# Side-chain swaps in a minibinder for a Paenibacillus HTH protein

The target is an HTH domain-containing protein from Paenibacillus.

Target sequence: MDSIKKIVIPNNDEDEFGRMFEIVTNKYHISTQSLGLITGIDEELINKQEYGHDLTTLKQLLVMLSTGMEQVGEDERVRGILEVLNQVFNITCQTIALYSKVDENDVEQMLNGNYDQISFENRYRIATTSIFLHYLFNKTSLR

Starting binder: DYYTEIHLYFLPDNRVLVIIYDSKGRELAEFVIHANKELQKKIKKATDKEALRFVFGLILGFQ

The two are predicted to dock like this:
Amino acid sequence: MDSIKKIVIPNNDEDEFGRMFEIVTNKYHISTQSLGLITGIDEELINKQEYGHDLTTLKQLLVMLSTGMEQVGEDERVRGILEVLNQVFNITCQTIALYSKVDENDVEQMLNGNYDQISFENRYRIATTSIFLHYLFNKTSLR
Amino acid sequence: DYYTEIHLYFLPDNRVLVIIYDSKGRELAEFVIHANKELQKKIKKATDKEALRFVFGLILGFQ
């Protein structure tokens, strides 16, 4: 039983932090001012790109806004949210289906990764409902 | 020549520690996610591309 798994992704740039920062700011046009507002990190520190624990939140955000957004498709993003609703908040597929106005089987198929078995309209309904429920429960729980 | 490595540590209580390393072995970021035993088995058996998709999708949901 393996306690560790390693995933290796080819990368053409030895400065992964700089590359992620460039993708987010230049390709996707999120300013350093916006990054500062989102993270609570002083824009001056962001511009210096210094190592340290003070930049942990920024690094996590940049990974998700670059690798996360570019490597993870829309349906897989929703699946991740459904897994959290189910595993963390103990919300059943039945509950999600009722709020989404879809058959419970559609939610089960979404969780199983069988996206093409679900109409585009119903994937949209599940997605918007799941995102909203996730927001409400996180806000309520004060994590 | 350059590789991003992502290490998954499967911990008690269905926790998974995700550590992302740059090509020089320095830690870029870390996340804690939860995955039940069934999902952990899927992740462990997955290809690198599929595991990346599963893990980052879960990270998104645990934000």
């Amino acid at each position: 039983m393996d306690s560790i798994k390693k995933i290796v992704i080819p990368n053409n740039d030895e400065d992964e932090f700089g590359r992620m920062f460039e993708i987010v700011t230049n390709k996707y046009h999120i300013s350093t001012q916006s990054l500062g507002l989102i993270t609570g990190i002083d824009e001056e520190l962001i511009n210096k790109q210094e190592y340290g624990h003070d930049l942990t939140t920024l690094k996590q955000l940049l990974v998700m806004l670059s690798t996360g957004m570019e490597q993870v498709g829309e349906d897989e993003r929703v699946r991740g949210i459904l897994e959290v609703l189910n595993q963390v908040f103990n919300i059943t597929c039945q509950t999600i289906a009722l709020y989404s106005k879809v058959d419970e089987n559609d939610v089960e198929q979404m969780l199983n990764g069988n996206y093409d078995q679900i109409s585009f309209e119903n994937r949209y309904r599940i997605a918007t409902t799941s995102i909203f429920l996730h927001y409400l429960f996180n806000k309520t729980s004060l994590r | 020549d350059y590789y991003t490595e992502i290490h998954l540590y499967f911990l008690p209580d269905n926790r998974v520690l995700v550590i992302i390393y740059d090509s020089k072995g320095r830690e870029l970021a870390e996340f804690v996610i939860h995955a039940n035993k069934e999902l952990q088995k899927k992740i462990k058996k997955a290809t690198d591309k599929e595991a990346l998709r599963f893990v980052f999708g879960l990270i998104l949901g645990f934000q």

All structures and binding outcomes here are computed predictions, and none is measured in an experiment.

## The loops and the second helix

Round 1 tries D22->P and N36->H in the binder's loops. D22 lies against the like-charged target E16, and N36 makes a backbone hydrogen bond to target Q87. Is this a stronger binder, a weaker one, or no change?

Prediction: Weaker. H36 keeps the bond to Q87, but proline hardly reaches E16, and binder S23 loses its backbone hydrogen bond to that glutamate. The disturbed loop may be responsible, though neither swap is tested alone. Both are dropped.

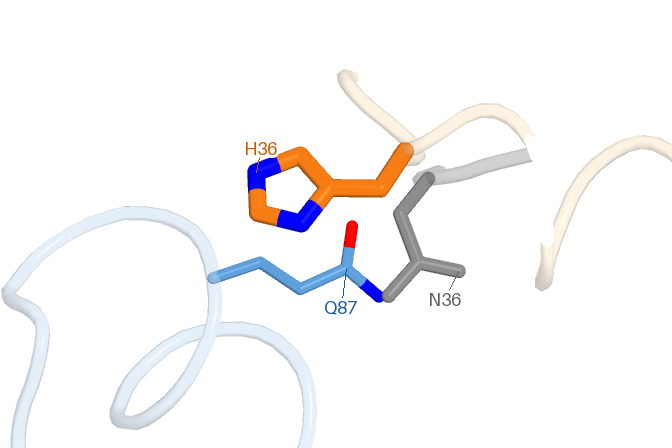
N36->H beside target Q87, with the old side chain gray, the new one orange and the target blue. These views use one predicted model apiece and draw its polar contacts as dashes; only those that persist from model to model count as bonds in the text.

Round 2 makes Q63->S at the binder's last residue, which only grazes target H134 and R143. What is the effect on binding?

Prediction: Neutral. Serine merely brushes target N138, so this end probably contributes little. Like every swap that brings no predicted gain, it stays out of the parent sequence, the best design so far.

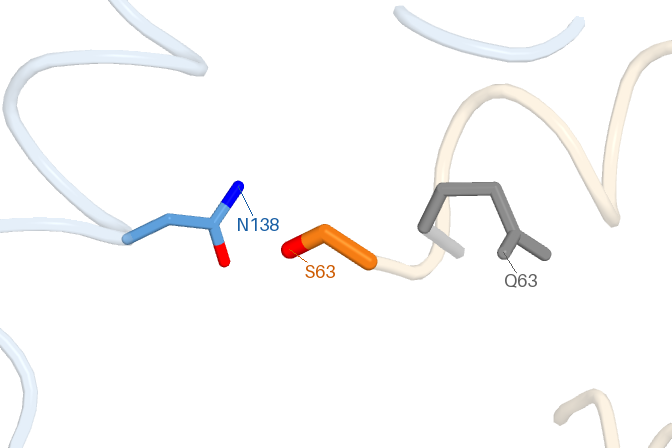
Q63->S near target N138.

Round 3 pairs D22->A with F56->M in the second helix. Binder D22 touches target E16, while F56 rests on target V63, M64, T67, G68 and V72. Does the variant gain or lose affinity?

Prediction: It loses affinity. Methionine retains only T67 and V72 of that patch. Alanine still touches E16, but binder S23 again loses its backbone bond there. That echo of round 1 suggests D22 supports the loop, although M56 may share the blame.

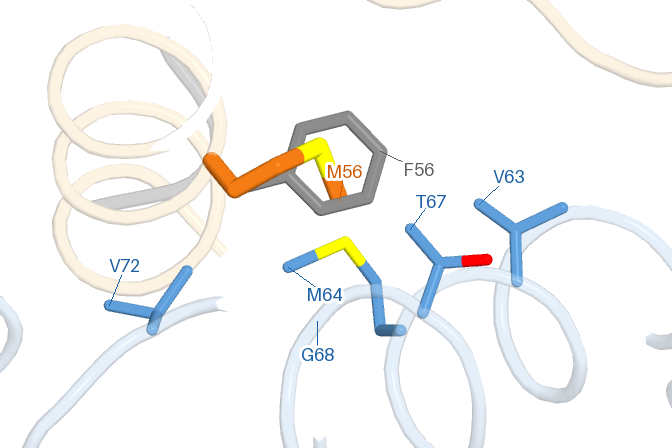
F56->M among target V63, M64, T67, G68 and V72.

## The first strand and the helices

Round 4 makes F10->K in the first strand. Binder F10 pairs its backbone with target S3 and lies against target S3, I4 and K5. What does the swap do to affinity?

Prediction: Raises it greatly. K10 pairs with target D2 instead and touches I4, which also gains a backbone bond with binder L8 and a contact with binder V16. Removing the bulky ring probably lets the two strands align better. K10 enters the parent sequence.

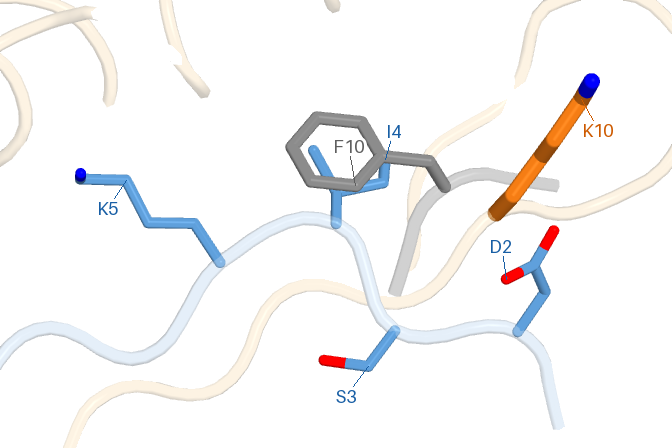
F10->K beside target D2, S3, I4 and K5.

Round 5 combines A46->K in a loop with G57->A in the second helix. Binder A46 bonds through its backbone to target K5, and G57 scarcely meets target E76, G80 and I81. Is binding worse or better?

Prediction: Better. K46 keeps the backbone bond and adds a hydrogen bond to target Q87. A57 settles against G80 and I81, its backbone bonding to target H134. Alanine may fill a small gap and steady the helix, but the credit cannot be divided here. Both swaps carry forward.

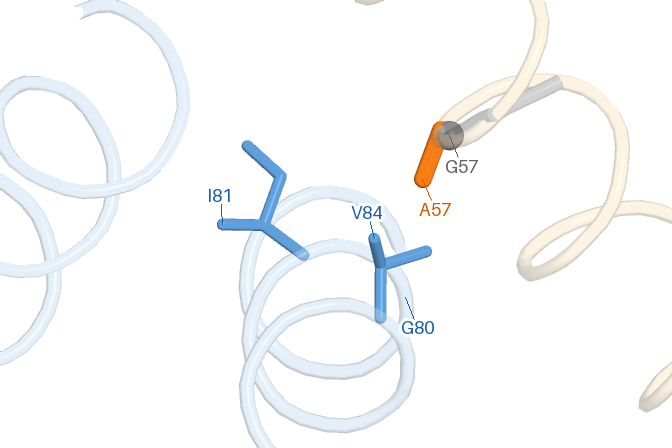
G57->A near target G80, I81 and V84, with the old binder laid onto the new pose.

Round 6 tries Y9->T in the first strand and K42->S in the first helix. Binder Y9 covers target M1, D2 and S3, while K42 skims target Q87. Does this make a better binder?

Prediction: No, it is about the same. Threonine reaches only M1, serine still skims Q87, and binder D48 gains a salt bridge to target K5. The tyrosine's wider coverage seems dispensable.

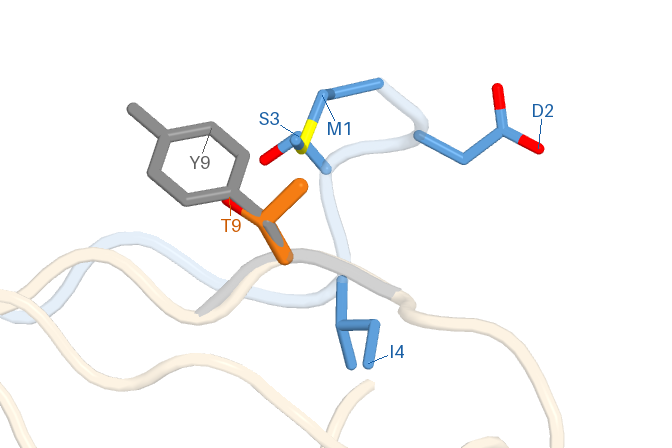
Y9->T beside target M1, D2, S3 and I4.

Round 7 makes Y3->N and K46->M. Binder Y3, in the first strand, leans on target V8, and K46 bonds to target K5 and Q87. Which bin fits: stronger, weaker or no change?

Prediction: No change. Asparagine still meets V8, and methionine keeps the backbone bond to K5. The bond to Q87 passes to binder K42, which may compensate for the missing lysine.

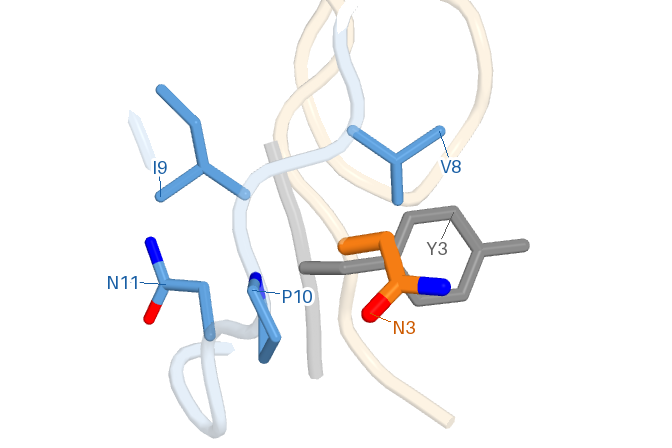
Y3->N near target V8, I9, P10 and N11.

Round 8 joins K10->L with F56->H. Binder K10 pairs with target D2 and touches I4, while F56 covers target M64, T67, G68 and V72. How is binding affected?

Prediction: Neutral. Leucine preserves the backbone pairing, so round 4's gain probably does not depend on a positive charge. Histidine keeps most of the patch, exchanging T67 for target R77.

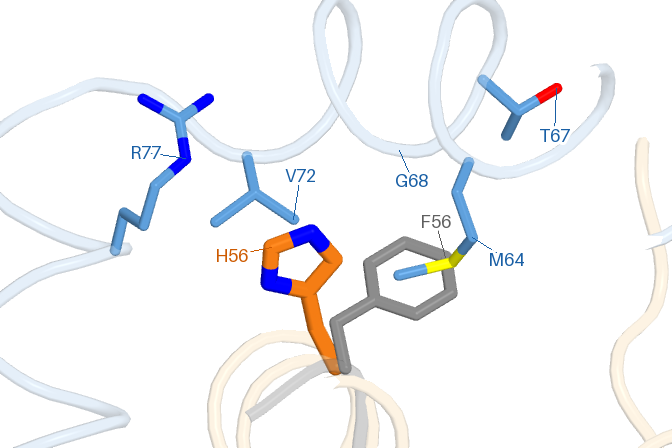
F56->H among target M64, T67, G68, V72 and R77.

## The helices and the rest of the sheet

Round 9 makes L39->I in the first helix and F62->S in the second. Binder L39 rests on target V88, and F62 now only brushes target N138. Is affinity gained or lost against the parent sequence?

Prediction: Gained. Isoleucine still meets V88, and serine has no lasting target contact, so the local contacts do not explain the result. Elsewhere, binder L8, L28 and A29 pick up target K5, F17 and Q60 respectively, perhaps reflecting a small shift in fit. Both swaps are kept.

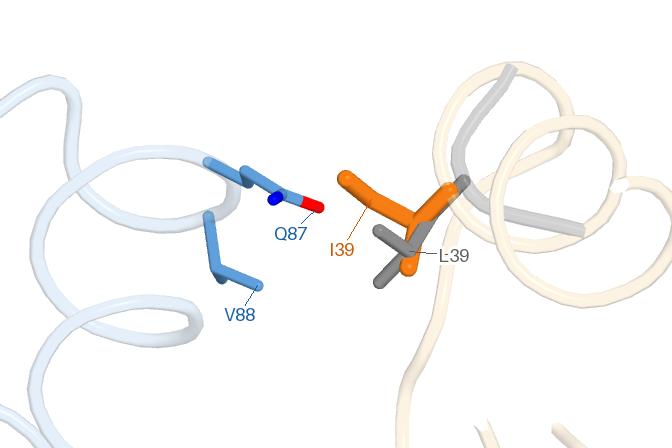
L39->I beside target Q87 and V88.

Round 10 tries H34->R in the third strand, where the histidine has no stable target contact. What happens to affinity?

Prediction: Nothing meaningful. The longer arginine reaches target L142, but a contact so near the end of the target chain apparently adds little.

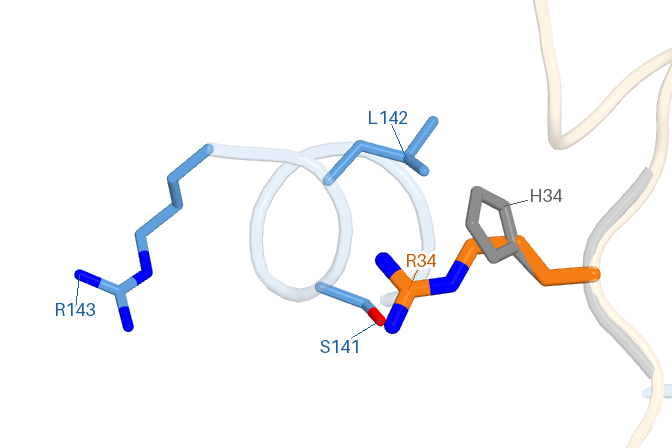
H34->R near target S141, L142 and R143.

Round 11 pairs Y9->I with K44->D. Binder Y9 lies over target M1, D2 and S3, and K44, in the first helix, grazes target I4 and K5. Is binding better or worse?

Prediction: Neither. Isoleucine keeps only M1, while binder H7 gains a hydrogen bond to S3. Aspartate is as loosely engaged as lysine, which may be why reversing the charge is tolerated.

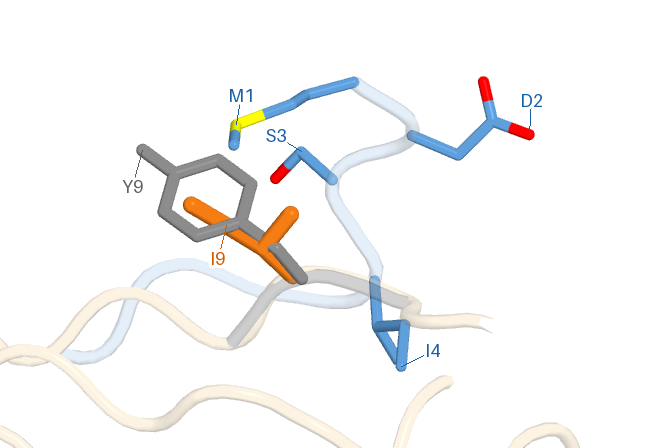
Y9->I beside target M1, D2, S3 and I4.

Round 12 makes I20->L in the second strand, where isoleucine sits against target V63. Is the binder any better for it?

Prediction: No, it is no different. Leucine holds the same contact, though binder L28 loses target F17. Either similarly sized hydrophobic side chain seems to suit the valine.

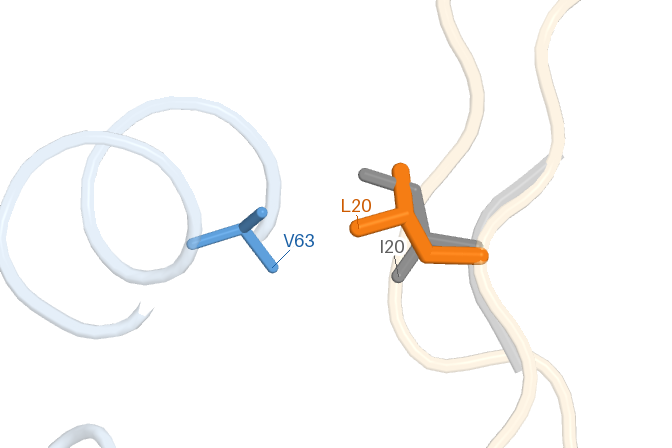
I20->L against target V63.

## The paired strands and the second helix

Round 13 tries Y2->K in the opening loop. Binder Y2 pairs its backbone with target N11 and lies along target N11 through E14. Stronger binder, weaker binder or no change?

Prediction: No change. Lysine keeps the backbone bond and forms a salt bridge with E14 but gives up the other packing. An exposed charge pair competes with water, so it may do no more than offset that loss.

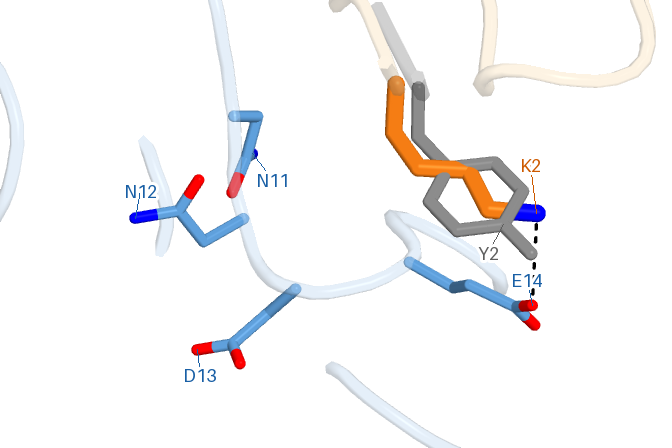
Y2->K beside target N11, N12, D13 and E14.

Round 14 combines K10->G and K46->M. Binder K10 meets target D2 and I4, and K46 bonds to target K5 and Q87. What verdict describes the effect on binding?

Prediction: Neutral. Both backbone bonds survive. The swapped positions lose I4 and Q87, which binder I43 and I39 respectively pick up. Since even glycine serves at position 10, the absence of phenylalanine probably matters more than the presence of lysine.

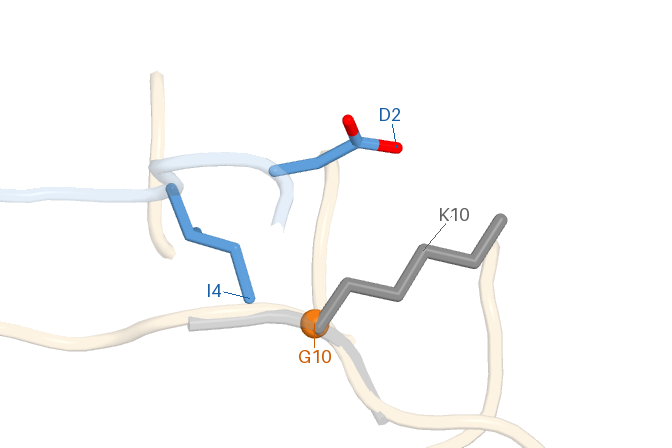
K10->G near target D2 and I4.

Round 15 makes Y9->R and F56->L. Binder Y9 contacts target M1 through S3, and F56 contacts target M64, T67, G68 and V72. Does this variant gain or lose affinity?

Prediction: Neither; affinity is conserved. Arginine touches only M1, and leucine keeps all of its patch but T67. Position 56 apparently does not need an aromatic ring.

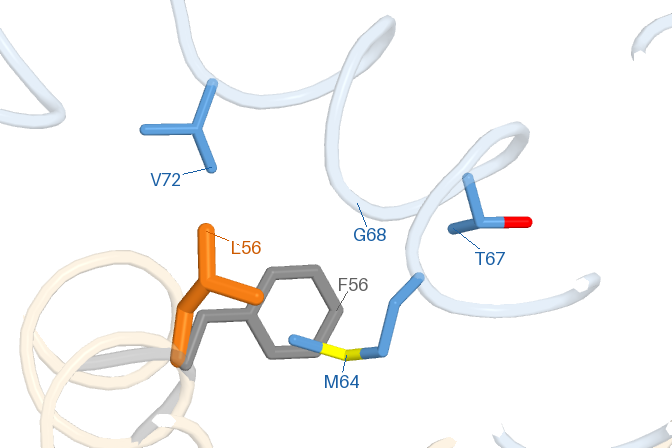
F56->L among target M64, T67, G68 and V72.

Round 16 tries Y2->W, replacing the binder tyrosine that runs along target N11 through E14. What does this do to affinity?

Prediction: It holds steady. Tryptophan retains the backbone bond to N11 and rests on N12 and E14. This polar loop probably offers no pocket to reward a larger ring.

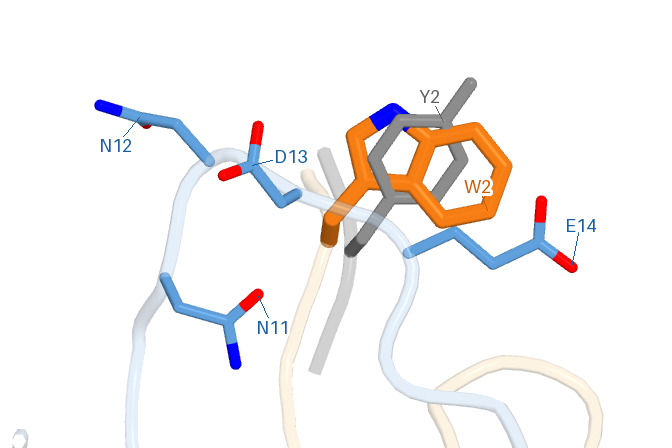
Y2->W beside target N11, N12, D13 and E14.

Round 17 pairs Y2->F with T4->I. Binder Y2 lines the same target loop, while T4, in the first strand, pairs with target I9 and hydrogen bonds to target N11 and E16. Is binding worse or better?

Prediction: Unchanged. Both backbone pairings persist, and phenylalanine covers target N12 through E14. Isoleucine exchanges threonine's polar bonds for packing against target N11 and T67, plausibly an even trade.

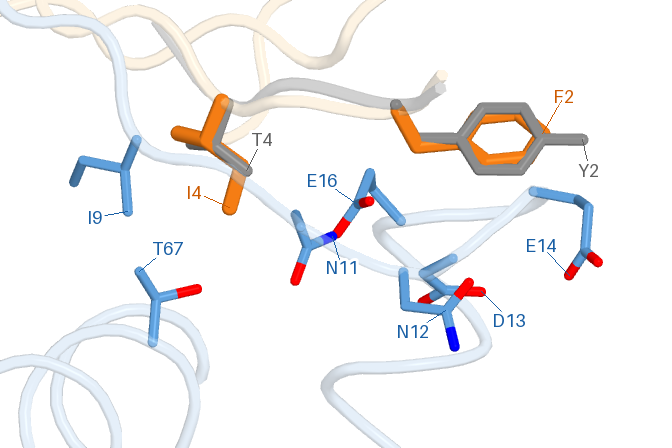
Y2->F and T4->I with target I9, N11 through E14, E16 and T67.

Round 18 combines H34->F with F56->L. Binder H34 has no regular partner on the target, while F56 sits on target M64, T67, G68 and V72. Do these swaps make a better binder?

Prediction: No, much the same one. F34 reaches target R143, and leucine again gives up only T67. As in round 10, touching the target's tail seems to bring little.

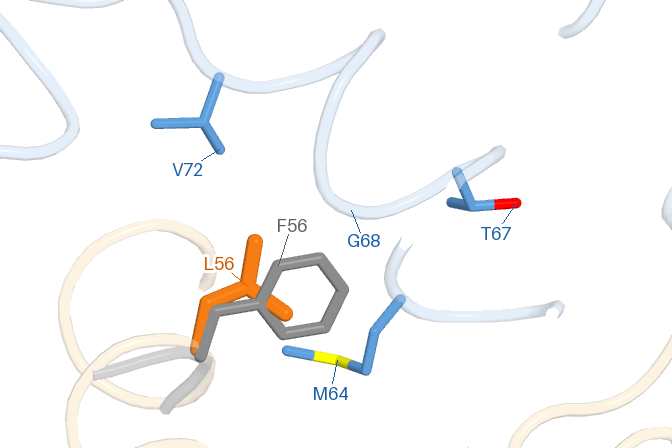
F56->L against target M64, T67, G68 and V72.

Round 19 makes D48->M and S62->D in the second helix. Binder D48 touches target I7 and bonds to the backbone of target V8, while S62 has no persistent contact. Is the result stronger, weaker or unchanged?

Prediction: Unchanged. Methionine lies against V8 without the hydrogen bond, binder L52 picks up I7, and D62 just grazes target R143. New packing may make up for the lost bond.

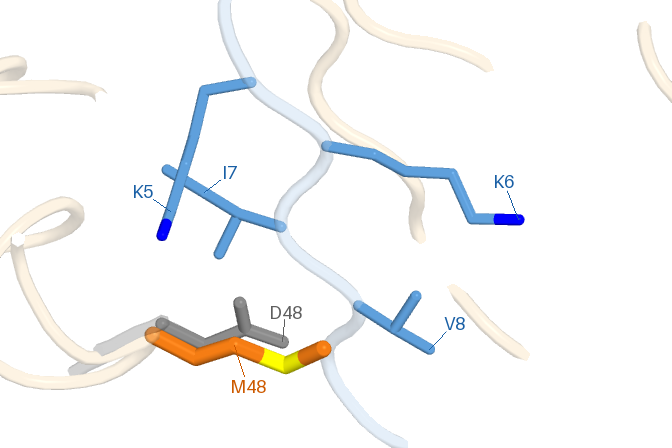
D48->M beside target K5, K6, I7 and V8.

## The interface as a whole

The best variant in this series is the parent sequence from round 9, carrying F10->K, L39->I, A46->K, G57->A and F62->S. It is predicted to bind far better than the start, and its interface is modelled with confidence.

Final binder: DYYTEIHLYKLPDNRVLVIIYDSKGRELAEFVIHANKEIQKKIKKKTDKEALRFVFALILGSQ

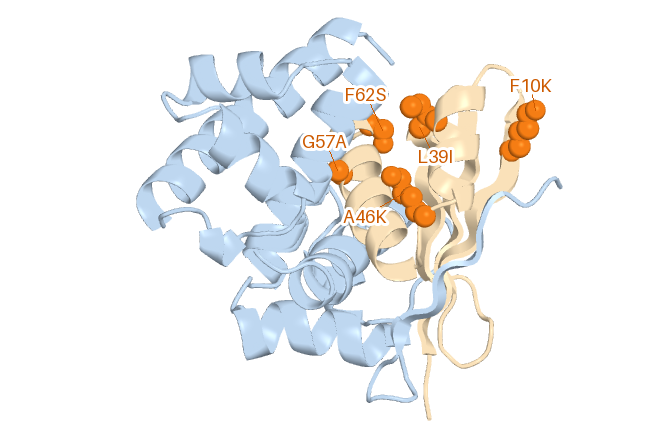
The whole final complex, with the target pale blue, the binder pale orange and side chains that differ from the start as orange spheres.

The predictions favor a binder whose backbone, at positions 2, 4, 6, 8 and 10, pairs with the target from D2 to N11. Side chains at binder positions 2, 3, 4 and 9 have some freedom. Position 10 accepts lysine, leucine or glycine, while phenylalanine is the one to avoid.

They also favor hydrophobic cover for the target's helices, with binder I20, F31, F56, I59 and L60 around target V63 and M64. Leucine serves at 20, and leucine or histidine at 56, where methionine remains doubtful. The favored helices carry a small alanine at 57 against target G80 and I81, isoleucine at 39 against target V88, and a polar residue at 62, although each arrives with a second swap. Binder position 46 bonds to target K5 through its backbone and does not seem to need lysine.

Finally, the predictions favor keeping binder D22 despite the like charge of target E16, since both variants that replace it fare worse, each alongside another swap. Reaching for the target's C-terminal tail from binder position 34 brings no predicted benefit.